Scientist: This site mixes small alanines, larger nonpolar side chains and charges of both signs, so a binder has to cover greasy surface without stranding polar groups. The target is a bacterial nucleotidyl transferase of the AbiEii/AbiGii toxin family, possibly just one domain of it.

The target sequence is: MIPQRNLSLLSNRLAQKGGRRIPETILERDYCISWFLVELSHNPLKDILLFKGGTAIKKCYIPEYRFSEDLDFTLGEELPFEDIQKNLNIIFEQTQQASGIKLYFSHQDRYTHENSYTFFLGYEGPLPGSTGKEVKVDITIREQIVFPIENRPVLKEYYEYEDLPEDALILVYSLAEIAAGK

The starting design, a 72-residue minibinder, is: SAEARLRELDRLRRELQKFMRQAEALLERASSSGDAEKIRRRLERFLENAAEILRFLERIMEELAEEEEEEQ

Here is the predicted structure of the unmutated complex.
């Protein structure tokens, strides 16, 4: 896990480029999301969860895209919810072993709808405290996909994310498919 | 390398522009048929979202080209 200092350095560097200052809390979330995606690439769910939405644009295509608060996936083949949850718990354990970041289900609210599953990913990263640190995760069931799915690296967006591997591949919507689904 | 990244971004740009042209052609045909309001709205939203992504791609390609020029 990177030291808290690295988030401060990144915040300052981005502000020096004439941009708005990005709070360290937003950078912590972005960093923890990247580690979740890296460990997803090592889990059997990597072949089943298809990454999409605004965060997929930033993490797999355009690092300068806007910071997003959510993770969006499509379930590429039918899998019982219990198997999805079992694999998520493995990803959480693997993330802690590899990075020291603690990932968990942040509260008991889980929503199953006819066409989606939603849960909240809690994280404990380089900054102290855990209050309000969560990411909404939506998994869409049975979405029609028109363009080919891509297999792309989880980008190491910033060199201040020093411990982040650069060779993690995940399945992701093409930019055209992301645009179509918005 | 910056050159390899520019080539990949340019490929993504051209692919997105291709689908935007296809969507524009479909919109022209849909406005002629009169029964396609939902299809029209979806195509317009696609074009708006794609245009946003295209603007980000073009900005980043310009920045990378400027960085490469400065290193020379």
């Amino acid at each position: 896990m990177i030291p808290q200092r690295n988030l401060s350095l990144l915040s300052n560097r981005l502000a020096q480029k004439g941009g708005r200052r990005i709070p360290e809390t937003i950078l912590e979330r972005d960093y923890c999301i990247s580690w979740f995606l890296v460990e997803l690439s090592h889990n059997p769910l990597k072949d089943i969860l298809l990454f999409k939405g605004g965060t997929a644009i930033k993490k797999c295509y355009i690092p300068e895209y806007r910071f997003s608060e959510d993770l969006d996936f499509t379930l590429g083949e039918e899998l019982p919810f219990e198997d999805i949850q079992k694999n998520l718990n493995i990803i959480f354990e693997q993330t802690q072993q590899a990075s020291g970041i603690k990932l968990y289900f942040s509260h008991q609210d889980r929503y199953t709808h006819e066409n989606s599953y939603t849960f909240f990913l809690g994280y404990e990263g380089p900054l102290p405290g855990s209050t309000g640190k969560e990411v909404k995760v939506d998994i869409t069931i049975r979405e029609q996909i028109v363009f080919p799915i891509e297999n792309r690296p989880v980008l190491k967006e910033y060199y201040e994310y020093e411990d982040l591997p650069e060779d993690a591949l995940i399945l992701v919507y093409s930019l055209a498919e992301i645009a179509a689904g918005k | 390398s910056a050159e390899a990244r520019l080539r990949e971004l340019d490929r993504l740009r051209r692919e997105l522009q291709k689908f935007m042209r296809q969507a524009e052609a479909l919109l022209e045909r849909a406005s002629s048929s009169g029964d396609a309001e939902k299809i029209r709205r979806r195509l317009e939203r696609f074009l708006e979202n794609a245009a946003e992504i295209l603007r980000f791609l073009e900005r980043i390609m310009e920045e990378l080209a400027e960085e490469e020029e400065e290193e020379q």

Colleague: All structures and binding effects here are computed predictions, with no experimental measurements behind them. The binder lays two helices across the site. Its nonpolar residues meet a target patch that includes Ile57, Tyr61, Ile62, Leu175, Ala176, Ala179 and Ala180, while its charges pair with the target's Glu64, Glu150, Arg152 and Lys182.

Scientist: Taking the starting design as the current lead, what happens with Ala50 to Pro in the binder's second helix?

Colleague: Predicted affinity falls sharply. Ala50 only grazes the target's Ala179, yet with proline the binder has no reliably placed binding mode. Proline lacks the backbone NH needed for a helical hydrogen bond, so it probably distorts the helix that presents much of the interface.

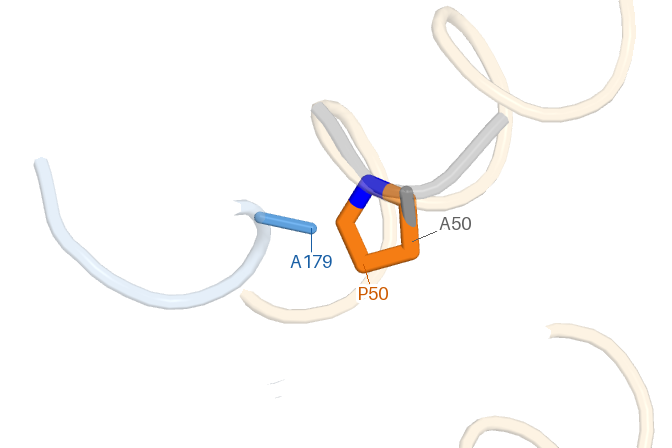
Ala50 to Pro near the target's Ala179, with the old side chain in gray, the new one in orange and target residues in blue. Here and below, any dashes link polar atoms that lie close in one sampled model; the text follows the consensus of the predictions, so the two can differ.

Scientist: What about Arg11 to Gln together with Phe19 to Met, both in the first helix?

Colleague: That variant scores below the current lead. Arg11 forms a salt bridge with the target's Glu150, though it also sits near the like-charged Arg152, and glutamine makes no lasting contact. Met19 rests on the target's Phe147 and Ala176 as phenylalanine does, but the binder's Leu16 loses its contact with Ala176. The missing salt bridge or looser packing could be responsible, and the pair doesn't separate them.

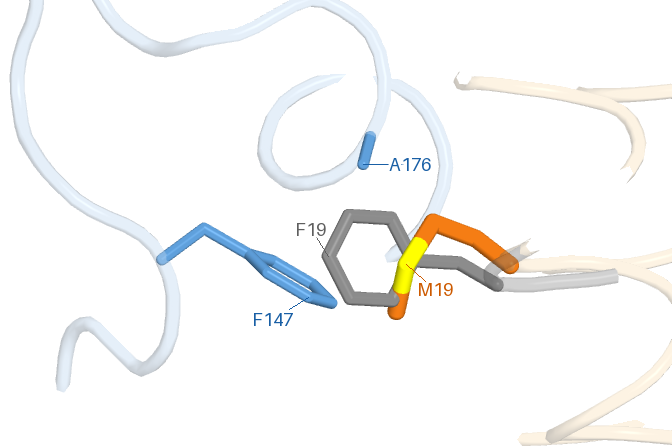
Phe19 to Met beside the target's Phe147 and Ala176.

Scientist: And Leu12 to Gln, in the same helix?

Colleague: The modelled interface improves, and this variant becomes the current lead. Both side chains lie against the target's Tyr61 and Leu175, so the contacts don't explain the gain. One possibility is that glutamine packs with its methylene groups while its amide suits the nearby polar surface.

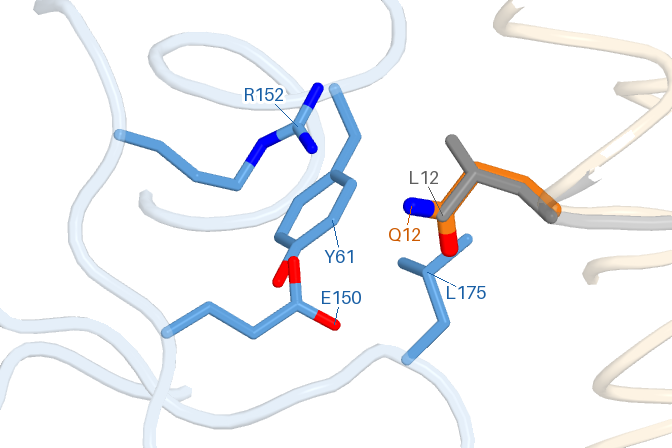
Leu12 to Gln with the target's Tyr61, Glu150, Arg152 and Leu175.

Scientist: How does Leu9 to Arg in the first helix fare alongside Ile53 to Leu in the second?

Colleague: Predicted affinity is much lower, and the binder shifts on the target. Leu9 hardly reaches the target's Tyr61, whereas arginine hydrogen-bonds to its backbone, packs against Ile62 and forms a salt bridge with Glu64. But Ile53 nestles against the target's Ile57, Leu175 and Ala179, and leucine only brushes Ile62, Tyr65 and Leu175.

The shift affects other binder residues too. Gln12 trades packing on the target's Tyr61 for a hydrogen bond to its backbone, Glu8 loses its salt bridge to the target's Arg152, and Arg5 leaves the target's Pro63 and approaches the like-charged Lys17. The new polar contacts apparently don't make up for the losses, though either change could drive the movement.

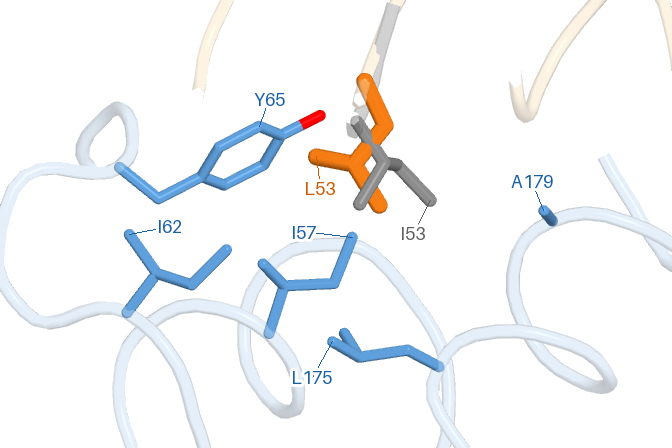
Ile53 to Leu among the target's Ile57, Ile62, Tyr65, Leu175 and Ala179.

Scientist: What comes of Glu15 to Ala with Phe19 to His?

Colleague: Predicted affinity rises, and both changes are carried into the current lead. The binder's Glu15 sits near the target's Glu150, and alanine removes that negative charge without making a steady contact of its own. His19 keeps a flat ring against the target's Phe147 and Ala176. Relief of repulsion is a plausible reason, but histidine may contribute too.

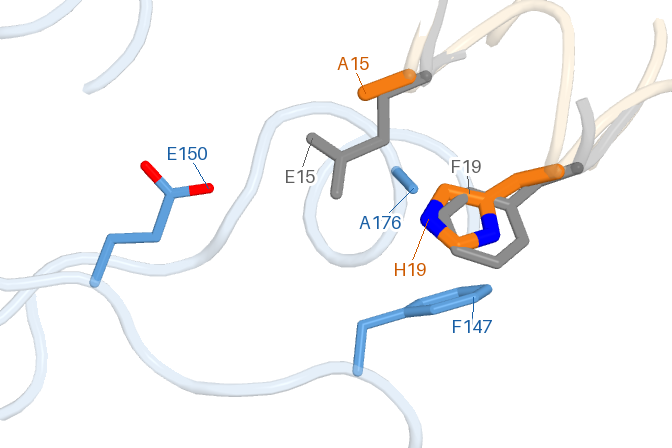
Glu15 to Ala and Phe19 to His with the target's Phe147, Glu150 and Ala176.

Scientist: Suppose the changes are Gln12 to Gly and Asn49 to Arg, one in each helix?

Colleague: The pair is expected to hurt badly, and the binder no longer has a convincing placement. Gln12 packs against the target's Tyr61 and Leu175, while Asn49 hydrogen-bonds to the backbone of the target's Ala179 and lies against Ala179 and Lys182. Glycine removes a side chain and tends to loosen helices, and arginine puts a long, positive group near a lysine. Either could be disruptive.

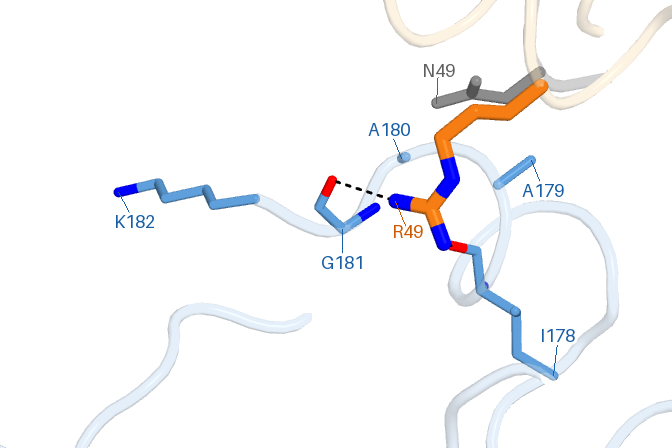
Asn49 to Arg near the target's Ile178, Ala179, Ala180, Gly181 and Lys182.

Scientist: What does Phe56 to Arg do in the second helix?

Colleague: It scores far below the current lead. The binder's phenylalanine spans the target's Ile62, Glu64 and Tyr65, and arginine keeps only Tyr65. It forms no salt bridge with Glu64 despite the opposite charge. This loop seems to favor a broad nonpolar ring.

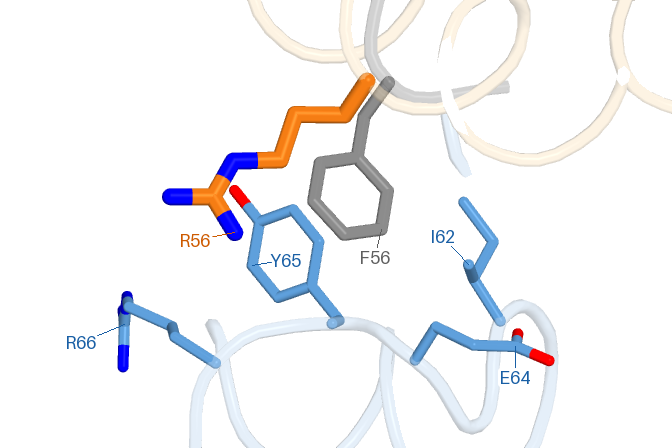
Phe56 to Arg beside the target's Ile62, Glu64, Tyr65 and Arg66.

Scientist: How about Arg5 to Lys, early in the first helix, combined with Asn49 to Ile?

Colleague: The modelled interface deteriorates severely. Lys5 preserves arginine's salt bridge with the target's Glu64. Ile49 still packs against the target's Ala179 and Lys182, but cannot make asparagine's hydrogen bond to the Ala179 backbone. That lost bond is the likelier cause, although the variant doesn't isolate it.

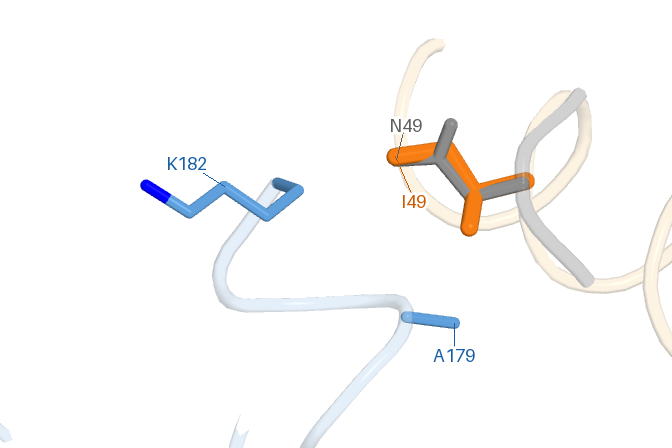
Asn49 to Ile against the target's Ala179 and Lys182.

Scientist: And Phe46 to Tyr, in the second helix?

Colleague: Predicted affinity falls a long way. Both rings cover the target's Ala176, Ala179 and Ala180, so the contacts alone don't account for it. The added hydroxyl may crowd this alanine patch or give up water without finding a partner.

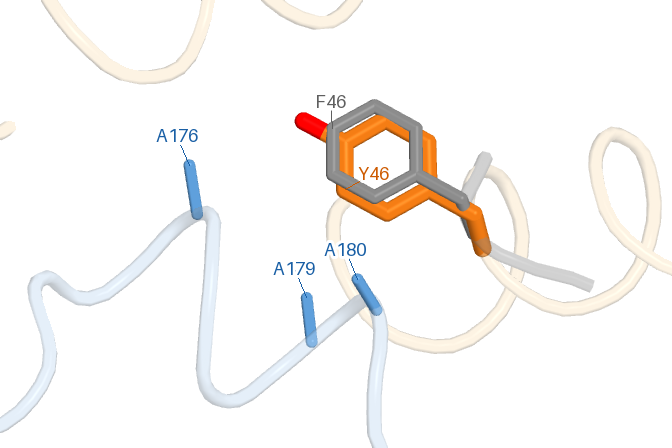
Phe46 to Tyr over the target's Ala176, Ala179 and Ala180.

Scientist: What about Phe46 to Gln?

Colleague: This variant scores well below the current lead. Glutamine hydrogen-bonds to the backbone of the target's Ala180 but gives up the ring's packing over the alanines, and the binder's Arg45 loses contact with the target's Lys182. Taken with tyrosine, this suggests that the patch prefers a wholly nonpolar cover.

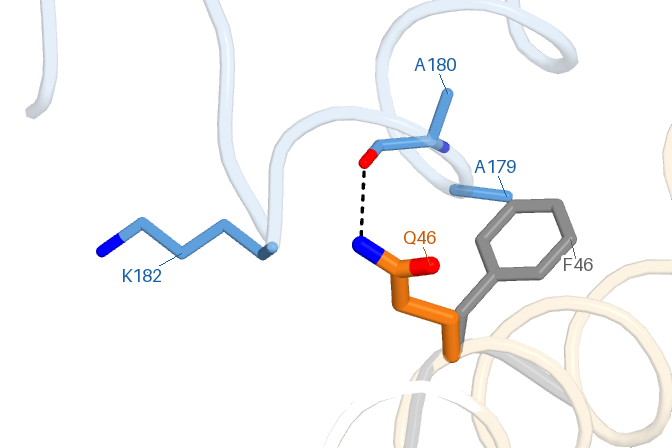
Phe46 to Gln with the target's Ala179, Ala180 and Lys182, the old binder overlaid on the new pose.

Scientist: How does Phe56 to Asn compare?

Colleague: Predicted affinity is far lower. Asparagine retains the target's Tyr65 but loses Ile62 and Glu64, just as arginine does. A long charged side chain and a short neutral one give up the same contacts, which points to the missing ring as the common cause.

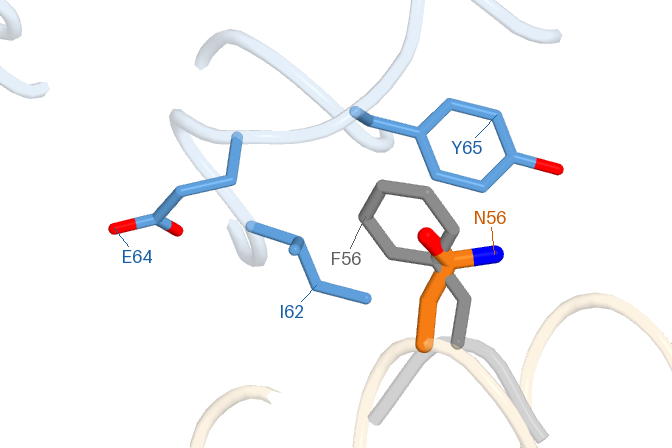
Phe56 to Asn beside the target's Ile62, Glu64 and Tyr65.

Scientist: What happens one helical turn along, with Ile60 to Ser?

Colleague: That change is expected to help, and it joins the current lead. Isoleucine presses a hydrocarbon against the target's Glu64, whereas serine offers it a hydrogen bond, probably a better match for a carboxylate. The binder's Glu52 also gains a hydrogen bond to the target's Tyr65, and the binder's Leu57 now packs against the target's Leu175. The smaller residue may let the helix settle, even though the binder's Glu63 comes near the like-charged Glu64.

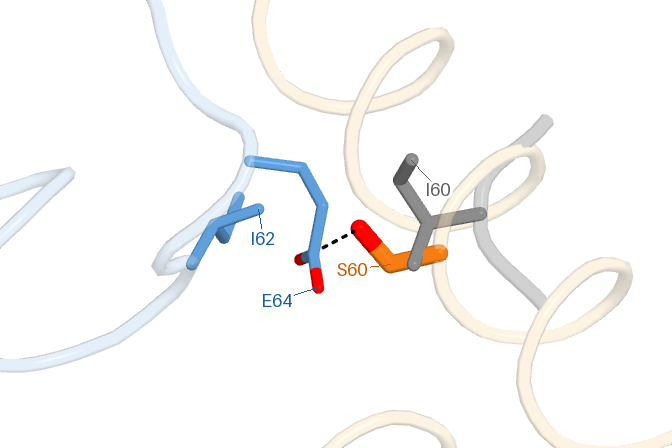
Ile60 to Ser with the target's Ile62 and Glu64.

Scientist: And reversing a charge, with Arg5 to Asp?

Colleague: Predicted affinity is about the same, so the current lead stays. In this lead, Arg5 no longer pairs with the target's Glu64 and only skims Pro63. Aspartate makes no persistent contact, so there seems to be little to lose here.

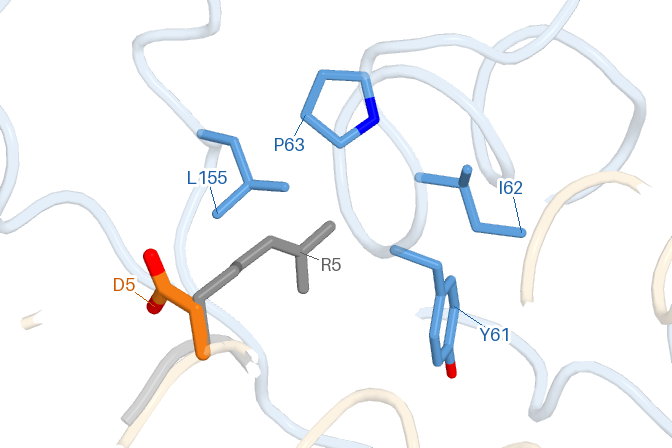
Arg5 to Asp near the target's Tyr61, Ile62, Pro63 and Leu155.

Scientist: What about His19 to Phe together with Leu57 to Trp in the binder's second helix?

Colleague: The modelled interface deteriorates greatly. Phe19 meets the target's Phe147 and Ala176 just as histidine does. Leu57 touches the target's Ile62 and Leu175, but tryptophan keeps only Ile62, while the binder's Ser60 picks up packing against the target's Glu64. The bulky indole may fit poorly, though a cost from losing histidine can't be excluded.

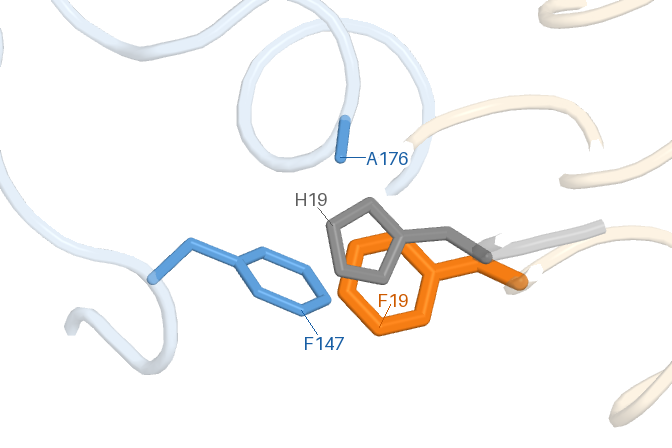
His19 to Phe against the target's Phe147 and Ala176.

Scientist: How does Arg5 to Tyr do?

Colleague: It scores about level with the current lead and isn't kept. Tyrosine rests on the target's Pro63, which arginine only skims. Rings often pack well against proline, but this contact brings no evident gain. As with aspartate, the position looks tolerant in this lead.

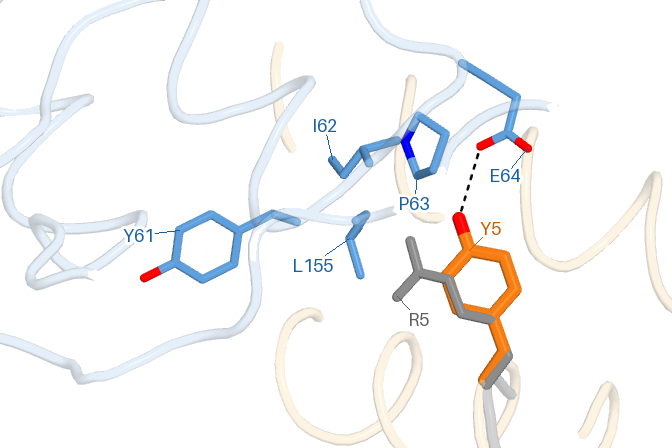
Arg5 to Tyr with the target's Tyr61, Ile62, Pro63, Glu64 and Leu155.

Scientist: And Glu63 to Gln, toward the end of the second helix?

Colleague: Predicted affinity hardly moves, and the current lead is retained. Glutamine removes a negative charge near the target's Glu64 and touches that residue only lightly. The repulsion may be weak to begin with, perhaps because water screens it.

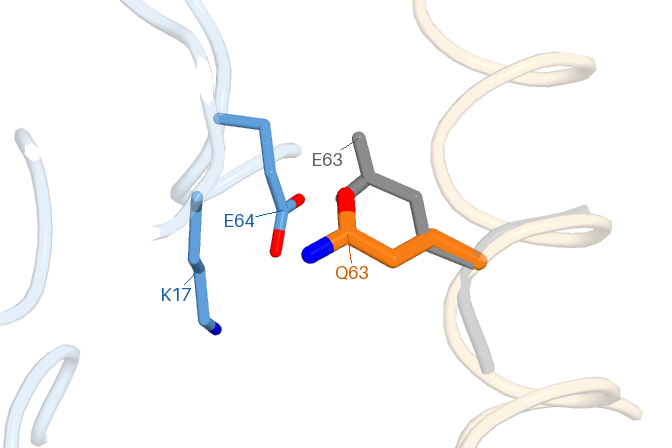
Glu63 to Gln near the target's Lys17 and Glu64.

Scientist: What does Arg11 to Lys do?

Colleague: The variant scores much the same as the current lead, which stays in place. Here Arg11 lies near the target's Arg152 without its earlier salt bridge to Glu150. Lysine makes no steady contact, and the binder's Arg45 loses its packing against the target's Lys182. These differences are apparently minor or offset each other.

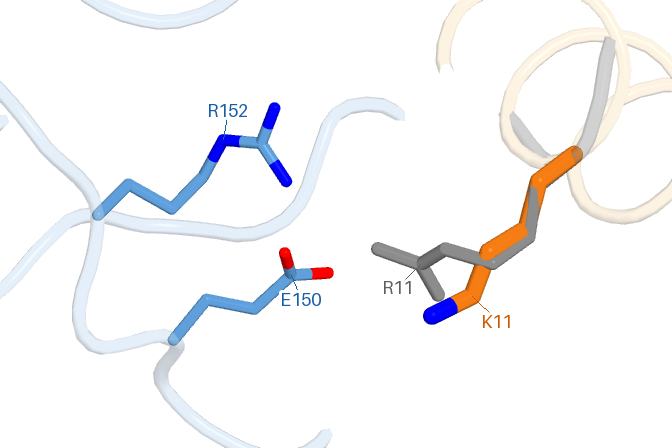
Arg11 to Lys near the target's Glu150 and Arg152.

Scientist: Which design comes out best overall?

Colleague: The one carrying Leu12 to Gln, Glu15 to Ala, Phe19 to His and Ile60 to Ser. It scores far above the starting design, and its interface is modelled with confidence.

Its sequence is: SAEARLRELDRQRRALQKHMRQAEALLERASSSGDAEKIRRRLERFLENAAEILRFLERSMEELAEEEEEEQ

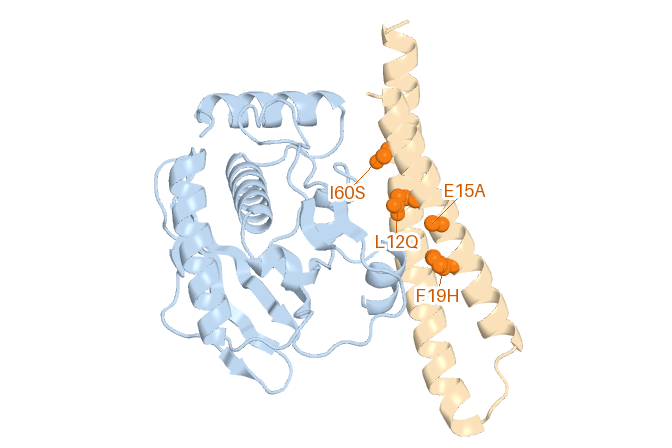
The whole final complex, with the target in pale blue, the binder in pale orange and side chains that differ from the start as orange spheres.

Scientist: So what does this target want from a binder?

Colleague: The predictions favor nonpolar packing from the second helix, with polar groups around it. The clearest preferences are binder Phe46 over the target's Ala176, Ala179 and Ala180, and Phe56 against the target's Ile62, Glu64 and Tyr65. The binder's Ile53 and Leu57 add aliphatic packing around the target's Leu175, and its Asn49 bonds to the backbone of the target's Ala179 and Lys182, though those three are only varied in pairs.

Among polar residues, the predictions favor binder Gln12 against the target's Tyr61 and Leu175, and Ser60 bonding to the target's Glu64. Binder Ala15 and His19 are favored as a pair, leaving no acid at position 15 beside the target's Glu150 and keeping a ring on its Phe147. The binder's Glu8, Glu52 and Glu67 form salt bridges with the target's Arg152, Lys182 and Lys17 respectively, but their worth is untested. Binder positions 5, 11 and 63 tolerate the single changes tried in the best design.

The predictions argue against proline at binder position 50, against polar replacements for Phe46 or Phe56, even tyrosine at 46, and against trading close nonpolar packing for extra hydrogen bonds or charges.